Side-chain changes in a nanobody against a bacterial DUF1810 domain-containing protein

Target: MTDPYNLHRFVEAQDAGDTYATALEELRAGRKRSHWMWFVFPQIAGLGSSLMARTYAISSAAEADAYLRHPVLGPRLLEAAAAVAVLPAPSAADVLGAVDAVKLRSSMTLFARAAPHQPVFQRVLDRFYDGVPDEETDRRL

Starting nanobody: DVQLQASGGGSVQAGGSLRLSCVASQNLDLFARLGWYRQVPGSQRERVALILLGKANYAGSVEGRFTISRDNAKNSIYLQMNNLKPEDSAVYYCRALTRNSYWGQGTQVTVSS

Backbone model:
């Protein structure tokens, strides 16, 4: 099976130590407690400079589309975004902390652009960001 | 240009131990993930162990028996394999990950009954 974007790097990171299951549990509890943001809510390349940010960056809209069509990653992203969209917290920062709340906005902007027919990404933006997308993400698409 | 050289394979009886080594041509801190994989002829490579965010993670079949570690001063990754079973017989590969994967040459491990 061809994987031109090496999307398998996300599957391995999410499965290592049950990271995806832990991330979903923490989201549903309304409080992120461990390190998974790069793997679960990836963002467009160029926004972060760390080794992790570069390793798990999405290179393009085409990679974002391939991510959403991936039989493991696509459903997981939709599930995680849906869990965020219904949280009763007053802000994304209350759930994720200030830095990761910025990353969530960037990620939801990316995937809202890649899959405009999927309402959940815009729903997260509406819920926590007054519907305002991340301009830095749009500039890089 | 990243090169990985794996070594330490060999033949042992069931219940024995081996230590695999993998030397990288560059500093290990340049890689987001380091790991060991194995392949039996006719099968896909499978994950054995990896280090991600400073934590070791193992395939269920080797947990408790295998230990992955690293030595940054020597640019080296290790796999300590204890209580070896015939099912552990395979070619073992080390791997370092950025956006791209870098693989070592394989080293054969053979465990006899």
């Amino acid at each position: 099976m061809t994987d031109p974007y090496n999307l398998h790097r996300f599957v391995e990171a999410q499965d290592a130590g049950d990271t995806y299951a832990t991330a979903l549990e923490e989201l549903r509890a309304g409080r992120k407690r461990s390190h998974w943001m790069w793997f679960v809510f990836p963002q467009i390349a160029g926004l972060g400079s760390s080794l992790m940010a570069r390793t798990y960056a999405i290179s393009s809209a085409a990679e974002a589309d391939a991510y959403l069509r991936h039989p493991v990653l696509g459903p997981r992203l939709l599930e995680a975004a849906a869990a965020v969209a219904v949280l009763p917290a007053p802000s994304a920062a209350d759930v994720l902390g200030a830095v990761d709340a910025v990353k969530l906005r960037s990620s939801m902007t990316l995937f809202a652009r890649a899959a405009p027919h999927q309402p959940v990404f815009q729903r997260v933006l509406d819920r926590f960001y007054d519907g305002v997308p991340d301009e830095e993400t749009d500039r890089r698409l | 240009d990243v090169q990985l050289q794996a070594s330490g394979g060999g033949s042992v009886q069931a219940g024995g131990s081996l230590r695999l080594s993998c030397v990288a041509s560059q500093n290990l801190d340049l890689f987001a993930r380091l790991g060991w994989y194995r392949q039996v002829p006719g099968s896909q490579r499978e994950r054995v162990a990896l280090i991600l965010l400073g934590k070791a993670n193992y395939a269920g079949s080797v947990e408790g028996r295998f230990t992955i570690s690293r030595d940054n001063a020597k640019n080296s990754i290790y796999l300590q394999m204890n209580n070896l079973k015939p099912e552990d017989s395979a070619v073992y590969y080390c791997r370092a990950l950025t956006r791209n994967s870098y693989w070592g040459q394989g080293t054969q491990v053979t465990v006899s009954s």

The site combined target helix residues H8, R9, E12, A13, L51, M52, R54, T55 and Y56 with loop residues M1, N6, A16, G17, H35, W38 and F39. At the start, the binder's CDR2 lay against the apolar patch around target F39, while binder R33, Y37 and R95 converged on target E12. Numbering is sequential along each chain rather than by an antibody scheme. All structures, and every gain, loss or tie, were computed rather than measured.

Trial 1. L50I changed a CDR2 leucine that only grazed target A16. For this binder, the change was predicted to be about neutral, and the starting design remained the parent. The isoleucine grazed A16 too, although binder L53 lost its packing on target H35. So light a contact probably did little to distinguish the two isomers.

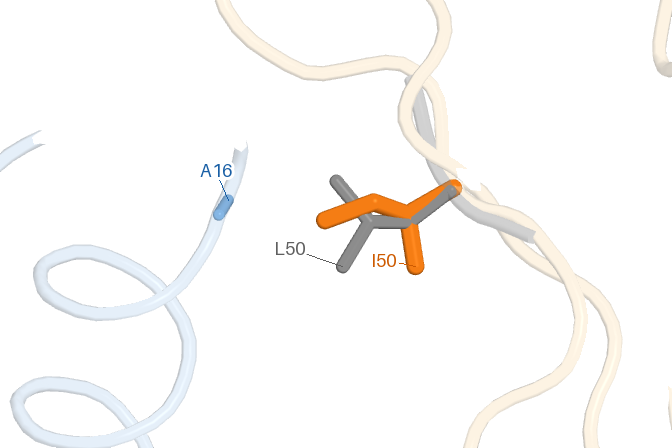
L50I beside target A16, with the old side chain in gray, the new one in orange and target residues in blue. Dashes in these pictures mark polar contacts in a single prediction; some don't hold up in repeat predictions, and the text doesn't count them.

Trial 2. F31Q replaced a CDR1 phenylalanine that brushed target L51. The predicted consequence was much weaker binding, and the change was dropped. No reliable pose emerged. That faint contact could not explain the loss, though the ring may have helped shape the loop.

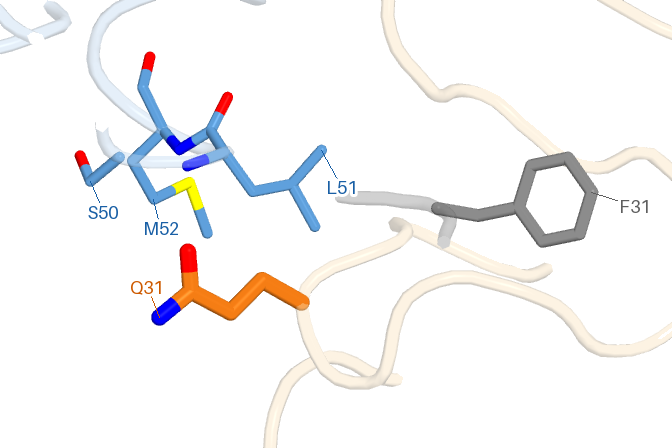
F31Q laid onto the parent's pose, near target S50, L51 and M52.

Trial 3. R33N/L52Y/L97Q touched all three CDRs. R33 had packed and formed a salt bridge with target E12 and hydrogen-bonded to the backbone of target R9. L52 had packed on target A13 and F39, and L97 had skimmed target N6, R9, T55 and Y56. Relative to the parent, the set was predicted to be detrimental to binding, and it was not kept. Its placement was uncertain, so blame could not be divided between the lost charge and the added polarity.

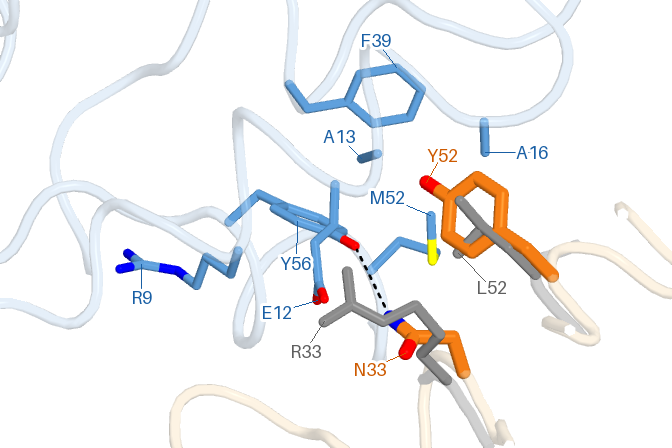
L52Y and R33N among target residues including R9, E12, A13 and F39.

Trial 4. L52F/L53M/T98N changed two CDR2 leucines and a CDR3 threonine. L52 had rested on target A13 and F39, L53 on target H35, W38, F39 and M52, and T98 lightly on target T55. With these changes the complex was predicted to be far more stable, and this became the parent. F52 kept the old contacts and also reached target M52 and Y56, while binder M53 packed on target F39 and M52. N98 grazed target N6, R9 and T55, and binder L97 gained packing on R9. Binder A32 stopped packing on target L51, and R33 lost its salt bridge and hydrogen bond. Fuller coverage of the apolar patch was a plausible reason, but no change was isolated.

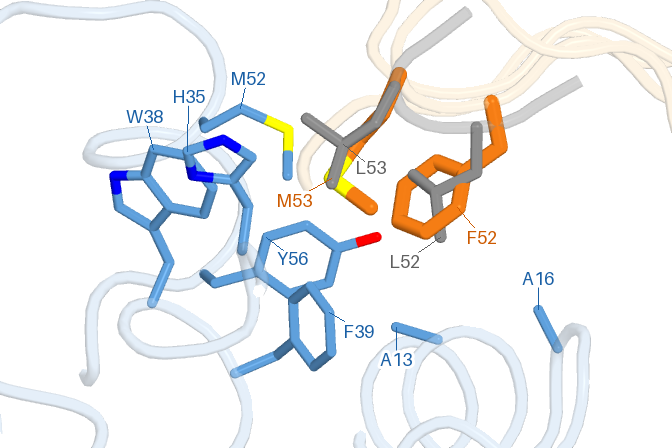
L52F and L53M with target A13, A16, H35, W38, F39, M52 and Y56.

Trial 5. D29F/N98Q/S101N altered three marginal contacts: D29 with target L51, N98 with target N6, R9 and T55, and S101 with N6. The binder's hold was expected to loosen greatly, and the parent stayed. The variant could not be placed confidently, and the old contacts offered no explanation.

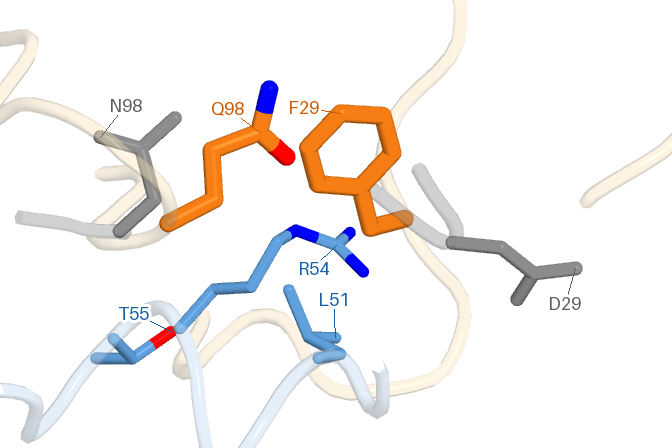
D29F and N98Q laid onto the parent's pose, near target L51, R54 and T55.

Trial 6. F31Y added a hydroxyl to the ring that brushed target L51. In this binder it was predicted to hinder binding severely, and it was discarded. Y31 had no consistent contact with the target, and binder R33 lost its packing on target E12. Why so small a change mattered here was unclear.

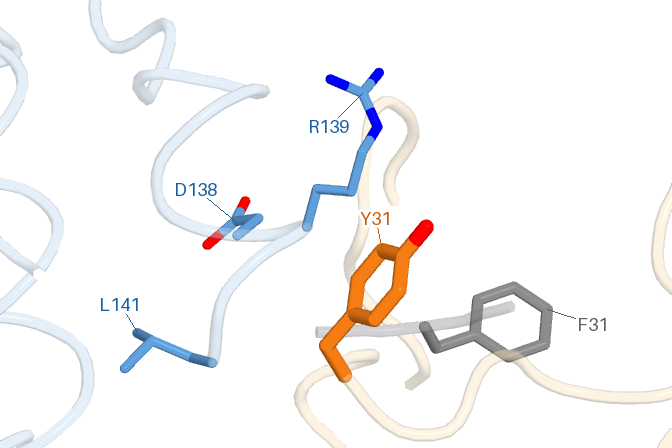
F31Y with the old binder laid onto the new pose, near target D138, R139 and L141.

Trial 7. L30T put a smaller, more polar residue at another CDR1 position that skimmed target L51. The computed result was essentially preserved binding, so the parent was retained. T30 skimmed L51 as well, suggesting that the leucine's bulk had added little.

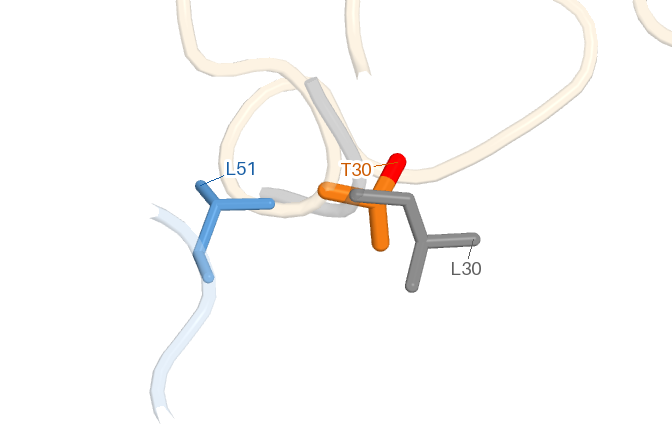
L30T next to target L51.

Trial 8. F52A/R99K/S101R removed the ring packed on target A13, F39, M52 and Y56 and altered two CDR3 residues. R99 had made a salt bridge with target E63, packed on target T55 and hydrogen-bonded to the backbone of target A57, while its own backbone bonded to target N6. It also lay near the like charge of target R9. S101 had grazed N6. Relative to the parent, the set was predicted to be highly detrimental and was dropped. No dependable pose was found. Lost apolar packing and extra positive charge near R9 were both plausible causes.

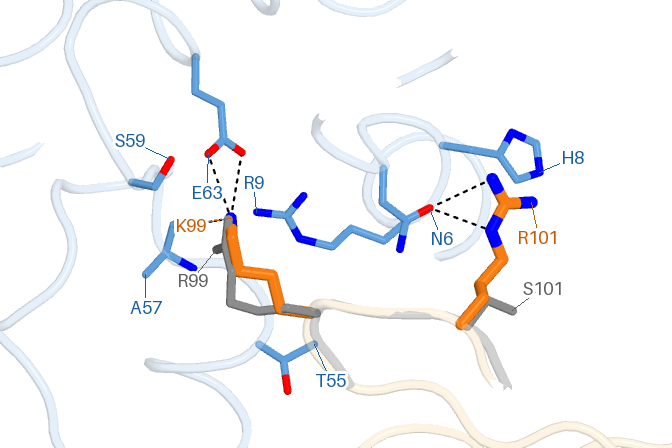
R99K and S101R with target residues including N6, R9, T55 and E63.

Trial 9. R33L replaced the CDR1 arginine, which by now only packed on target E12. The modelled complex was more stable, and the variant became the parent. L33 barely reached E12, while the binder's framework Y37 gained packing on it. With its salt bridge already gone, the arginine may have been costly to bury or may have crowded its neighbours.

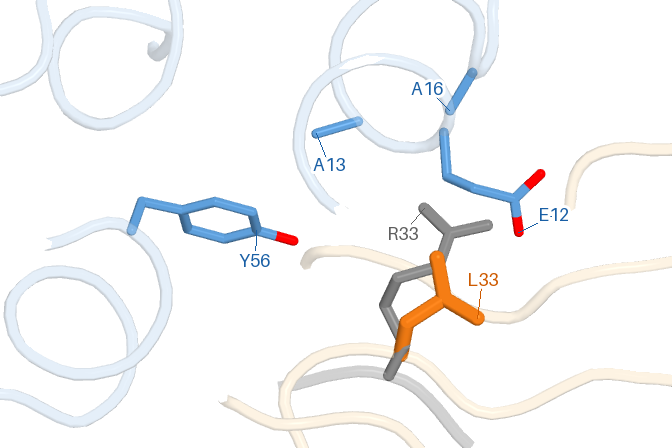
R33L with target E12, A13, A16 and Y56.

Trial 10. A32V/F52V/R99G enlarged an alanine packed on target T55 and shrank the ring on the apolar patch. It also removed the arginine side chain that paired with target E63 and now packed on target R54 as well as T55. The predicted grip was far looser, and nothing was carried forward. Without a trustworthy pose the cause stayed open, though valine, like alanine, would cover much less of the patch.

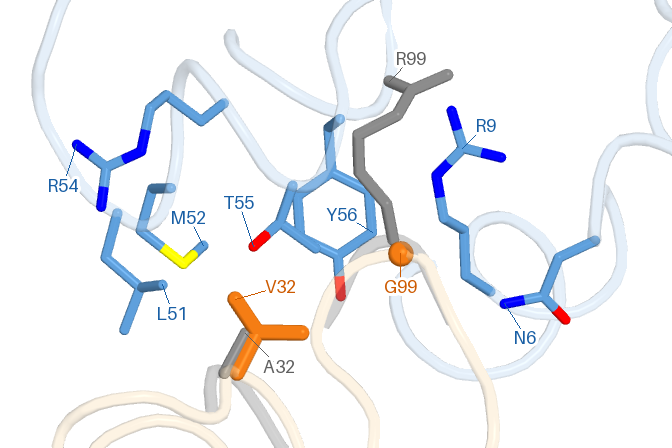
R99G and A32V laid onto the parent's pose, near target residues including R9, R54, T55 and Y56.

Trial 11. L30F/F31M/R99N changed two CDR1 residues that brushed target L51, along with the arginine reaching target R54, T55 and E63. Together they were predicted to hinder binding greatly, and the parent stood. The pose was again uncertain. As in trial 2, position 31 had lost its ring, but the other changes could also have contributed.

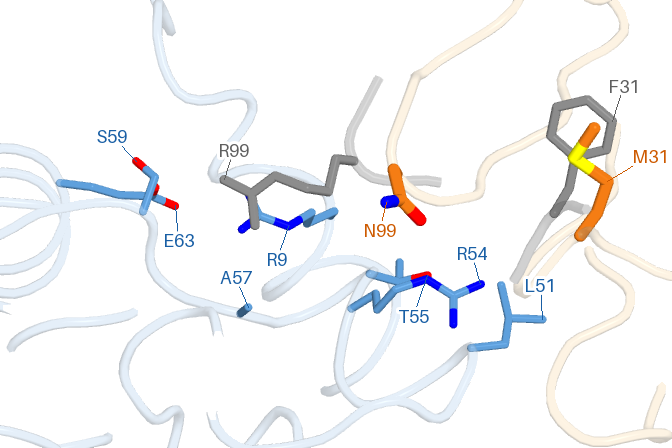
R99N and F31M with target residues including L51, R54, T55 and E63.

Trial 12. D29N/F52L/M53L neutralized an aspartate grazing target L51 and restored the original CDR2 leucines, replacing residues that together covered target A13, F39, M52 and Y56. The predicted consequence was little change in binding, and the parent was kept. N29 still grazed L51, L52 packed on target A13 and F39, and L53 on target W38, F39 and M52. Binder L97 shifted its packing from target R9 to T55, Y37 lost packing on target E12, and R99 lost its backbone hydrogen bond to target N6. Leucines evidently sufficed in this background, which cautioned against crediting trial 4 to the phenylalanine alone.

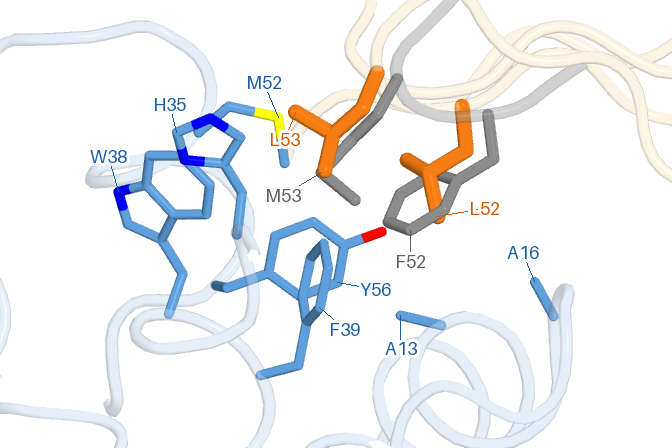
F52L and M53L with target residues including A13, W38, F39, M52 and Y56.

Trial 13. F52L/L97M/R99N changed the ring on the apolar patch, the leucine packed on target R9 and the arginine paired with target E63. The set was expected to impair binding and was not adopted. L52 kept only target A13 and F39, M97 still packed on R9, and binder M53 gained target W38. N99 merely brushed target R54 and T55, without the salt bridge or hydrogen bonds. Since L52 had been tolerated in trial 12, losing those interactions without replacement was the likelier cause.

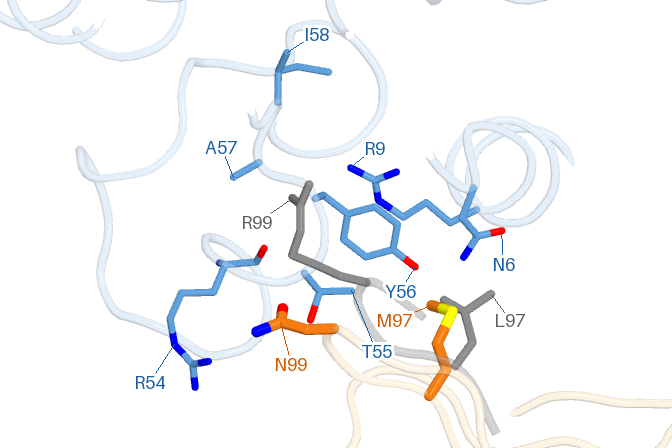
R99N and L97M with target residues including N6, R9, R54, T55 and A57.

Trial 14. F31Y/A32G/L33F changed three consecutive CDR1 residues, which had respectively grazed target L51, packed on target T55 and grazed target E12. The complex was computed to be less stable, so the parent remained. Y31 and G32 both only skimmed L51, and the T55 packing was gone. F33 packed on E12 as binder Y37 ceased to, and binder R47 gained a salt bridge to it. Glycine may have cost both contact and loop rigidity, though it was not tested alone.

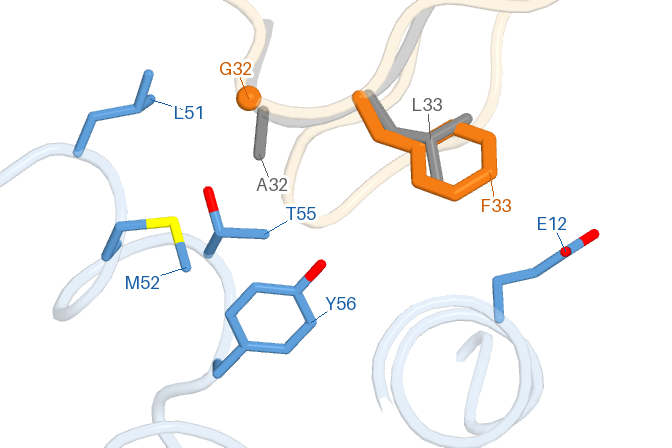
A32G and L33F with target E12, L51, M52, T55 and Y56.

Trial 15. A32S/N57Y/R95Y replaced the alanine on target T55, an asparagine that packed on target A16 and hydrogen-bonded to the backbone of target G17, and the arginine salt-bridged to target E12. The binder's hold was expected to stay about the same, and the changes were not kept. S32 retained T55 and hydrogen-bonded to target Y56, Y57 packed on A16 and G17, and Y95 grazed target H8 and E12. Binder Y37 lost packing on E12, but binder R47 formed a salt bridge with it, and binder S101 hydrogen-bonded to target N6. Gains and losses apparently balanced, with one arginine perhaps standing in for another.

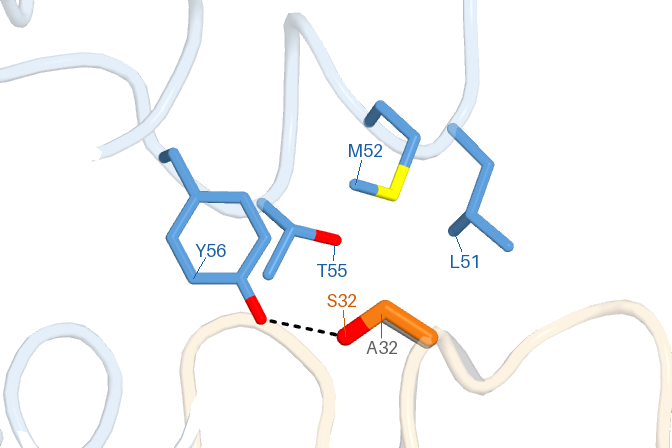
A32S with target L51, M52, T55 and Y56.

Trial 16. F31Y/L33N/R99E changed the residues grazing target L51 and E12 and reversed the charge at position 99, whose arginine had paired with target E63 but sat near target R9. For this binder, the set was predicted to help binding, and it was kept. E99 packed on target R54 and formed a salt bridge with it, giving up the arginine's other contacts. Y31 still grazed L51, and N33 grazed target E12 and Y56. Binder A32 regained packing on L51, L50 packed on E12 as Y37 ceased to, and L97 moved from R9 to target T55. An acid plausibly suited the neighbourhood of two target arginines, but it was not isolated. The contacts did not explain why Y31, so costly in trial 6, was accommodated here.

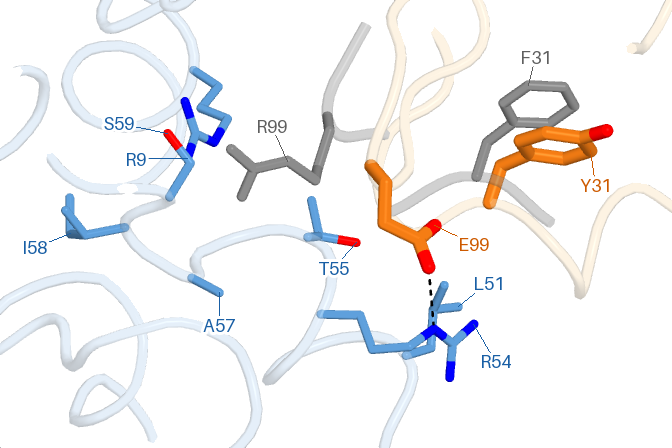
R99E and F31Y with target residues including R9, L51, R54 and T55.

The best design came from trial 16 and carried F31Y/R33N/L52F/L53M/T98N/R99E relative to the start. It had a confidently modelled interface and was predicted to bind far better than the starting nanobody.

Final nanobody: DVQLQASGGGSVQAGGSLRLSCVASQNLDLYANLGWYRQVPGSQRERVALIFMGKANYAGSVEGRFTISRDNAKNSIYLQMNNLKPEDSAVYYCRALNENSYWGQGTQVTVSS

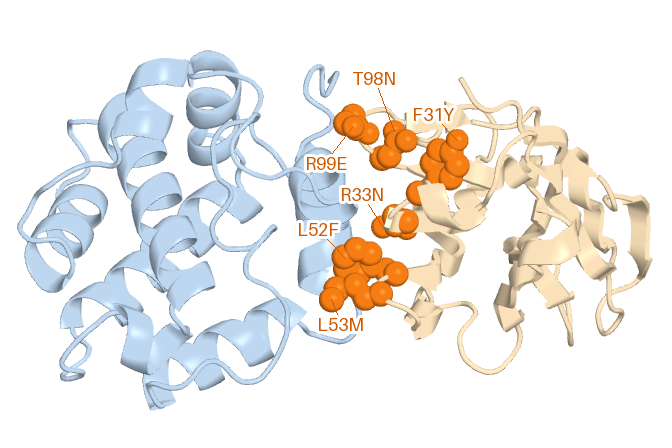
The final complex, with the target in pale blue, the binder in pale orange and the side chains that differ from the start as orange spheres.

For this target, the predictions favored substantial apolar side chains at binder positions 52 and 53, covering the patch around target F39 and M52. Phenylalanine with methionine served, as did two leucines, whereas sets with alanine or valine at 52 fared badly. They favored a small side chain at binder 32 against target T55, with L97 alongside, and N57 or possibly tyrosine against target A16 and G17. Target E12 was met by a hydrogen bond from binder Y37, packing from L50 and a salt bridge from R95, and once binder R33 had lost its own salt bridge, an uncharged residue did better there. Binder position 99 did best with a charge that had a partner, finally glutamate against target R54, and every set with asparagine, glycine or lysine there lost ground. The predictions also argued against removing the ring at binder 31, where even tyrosine depended on the surrounding changes.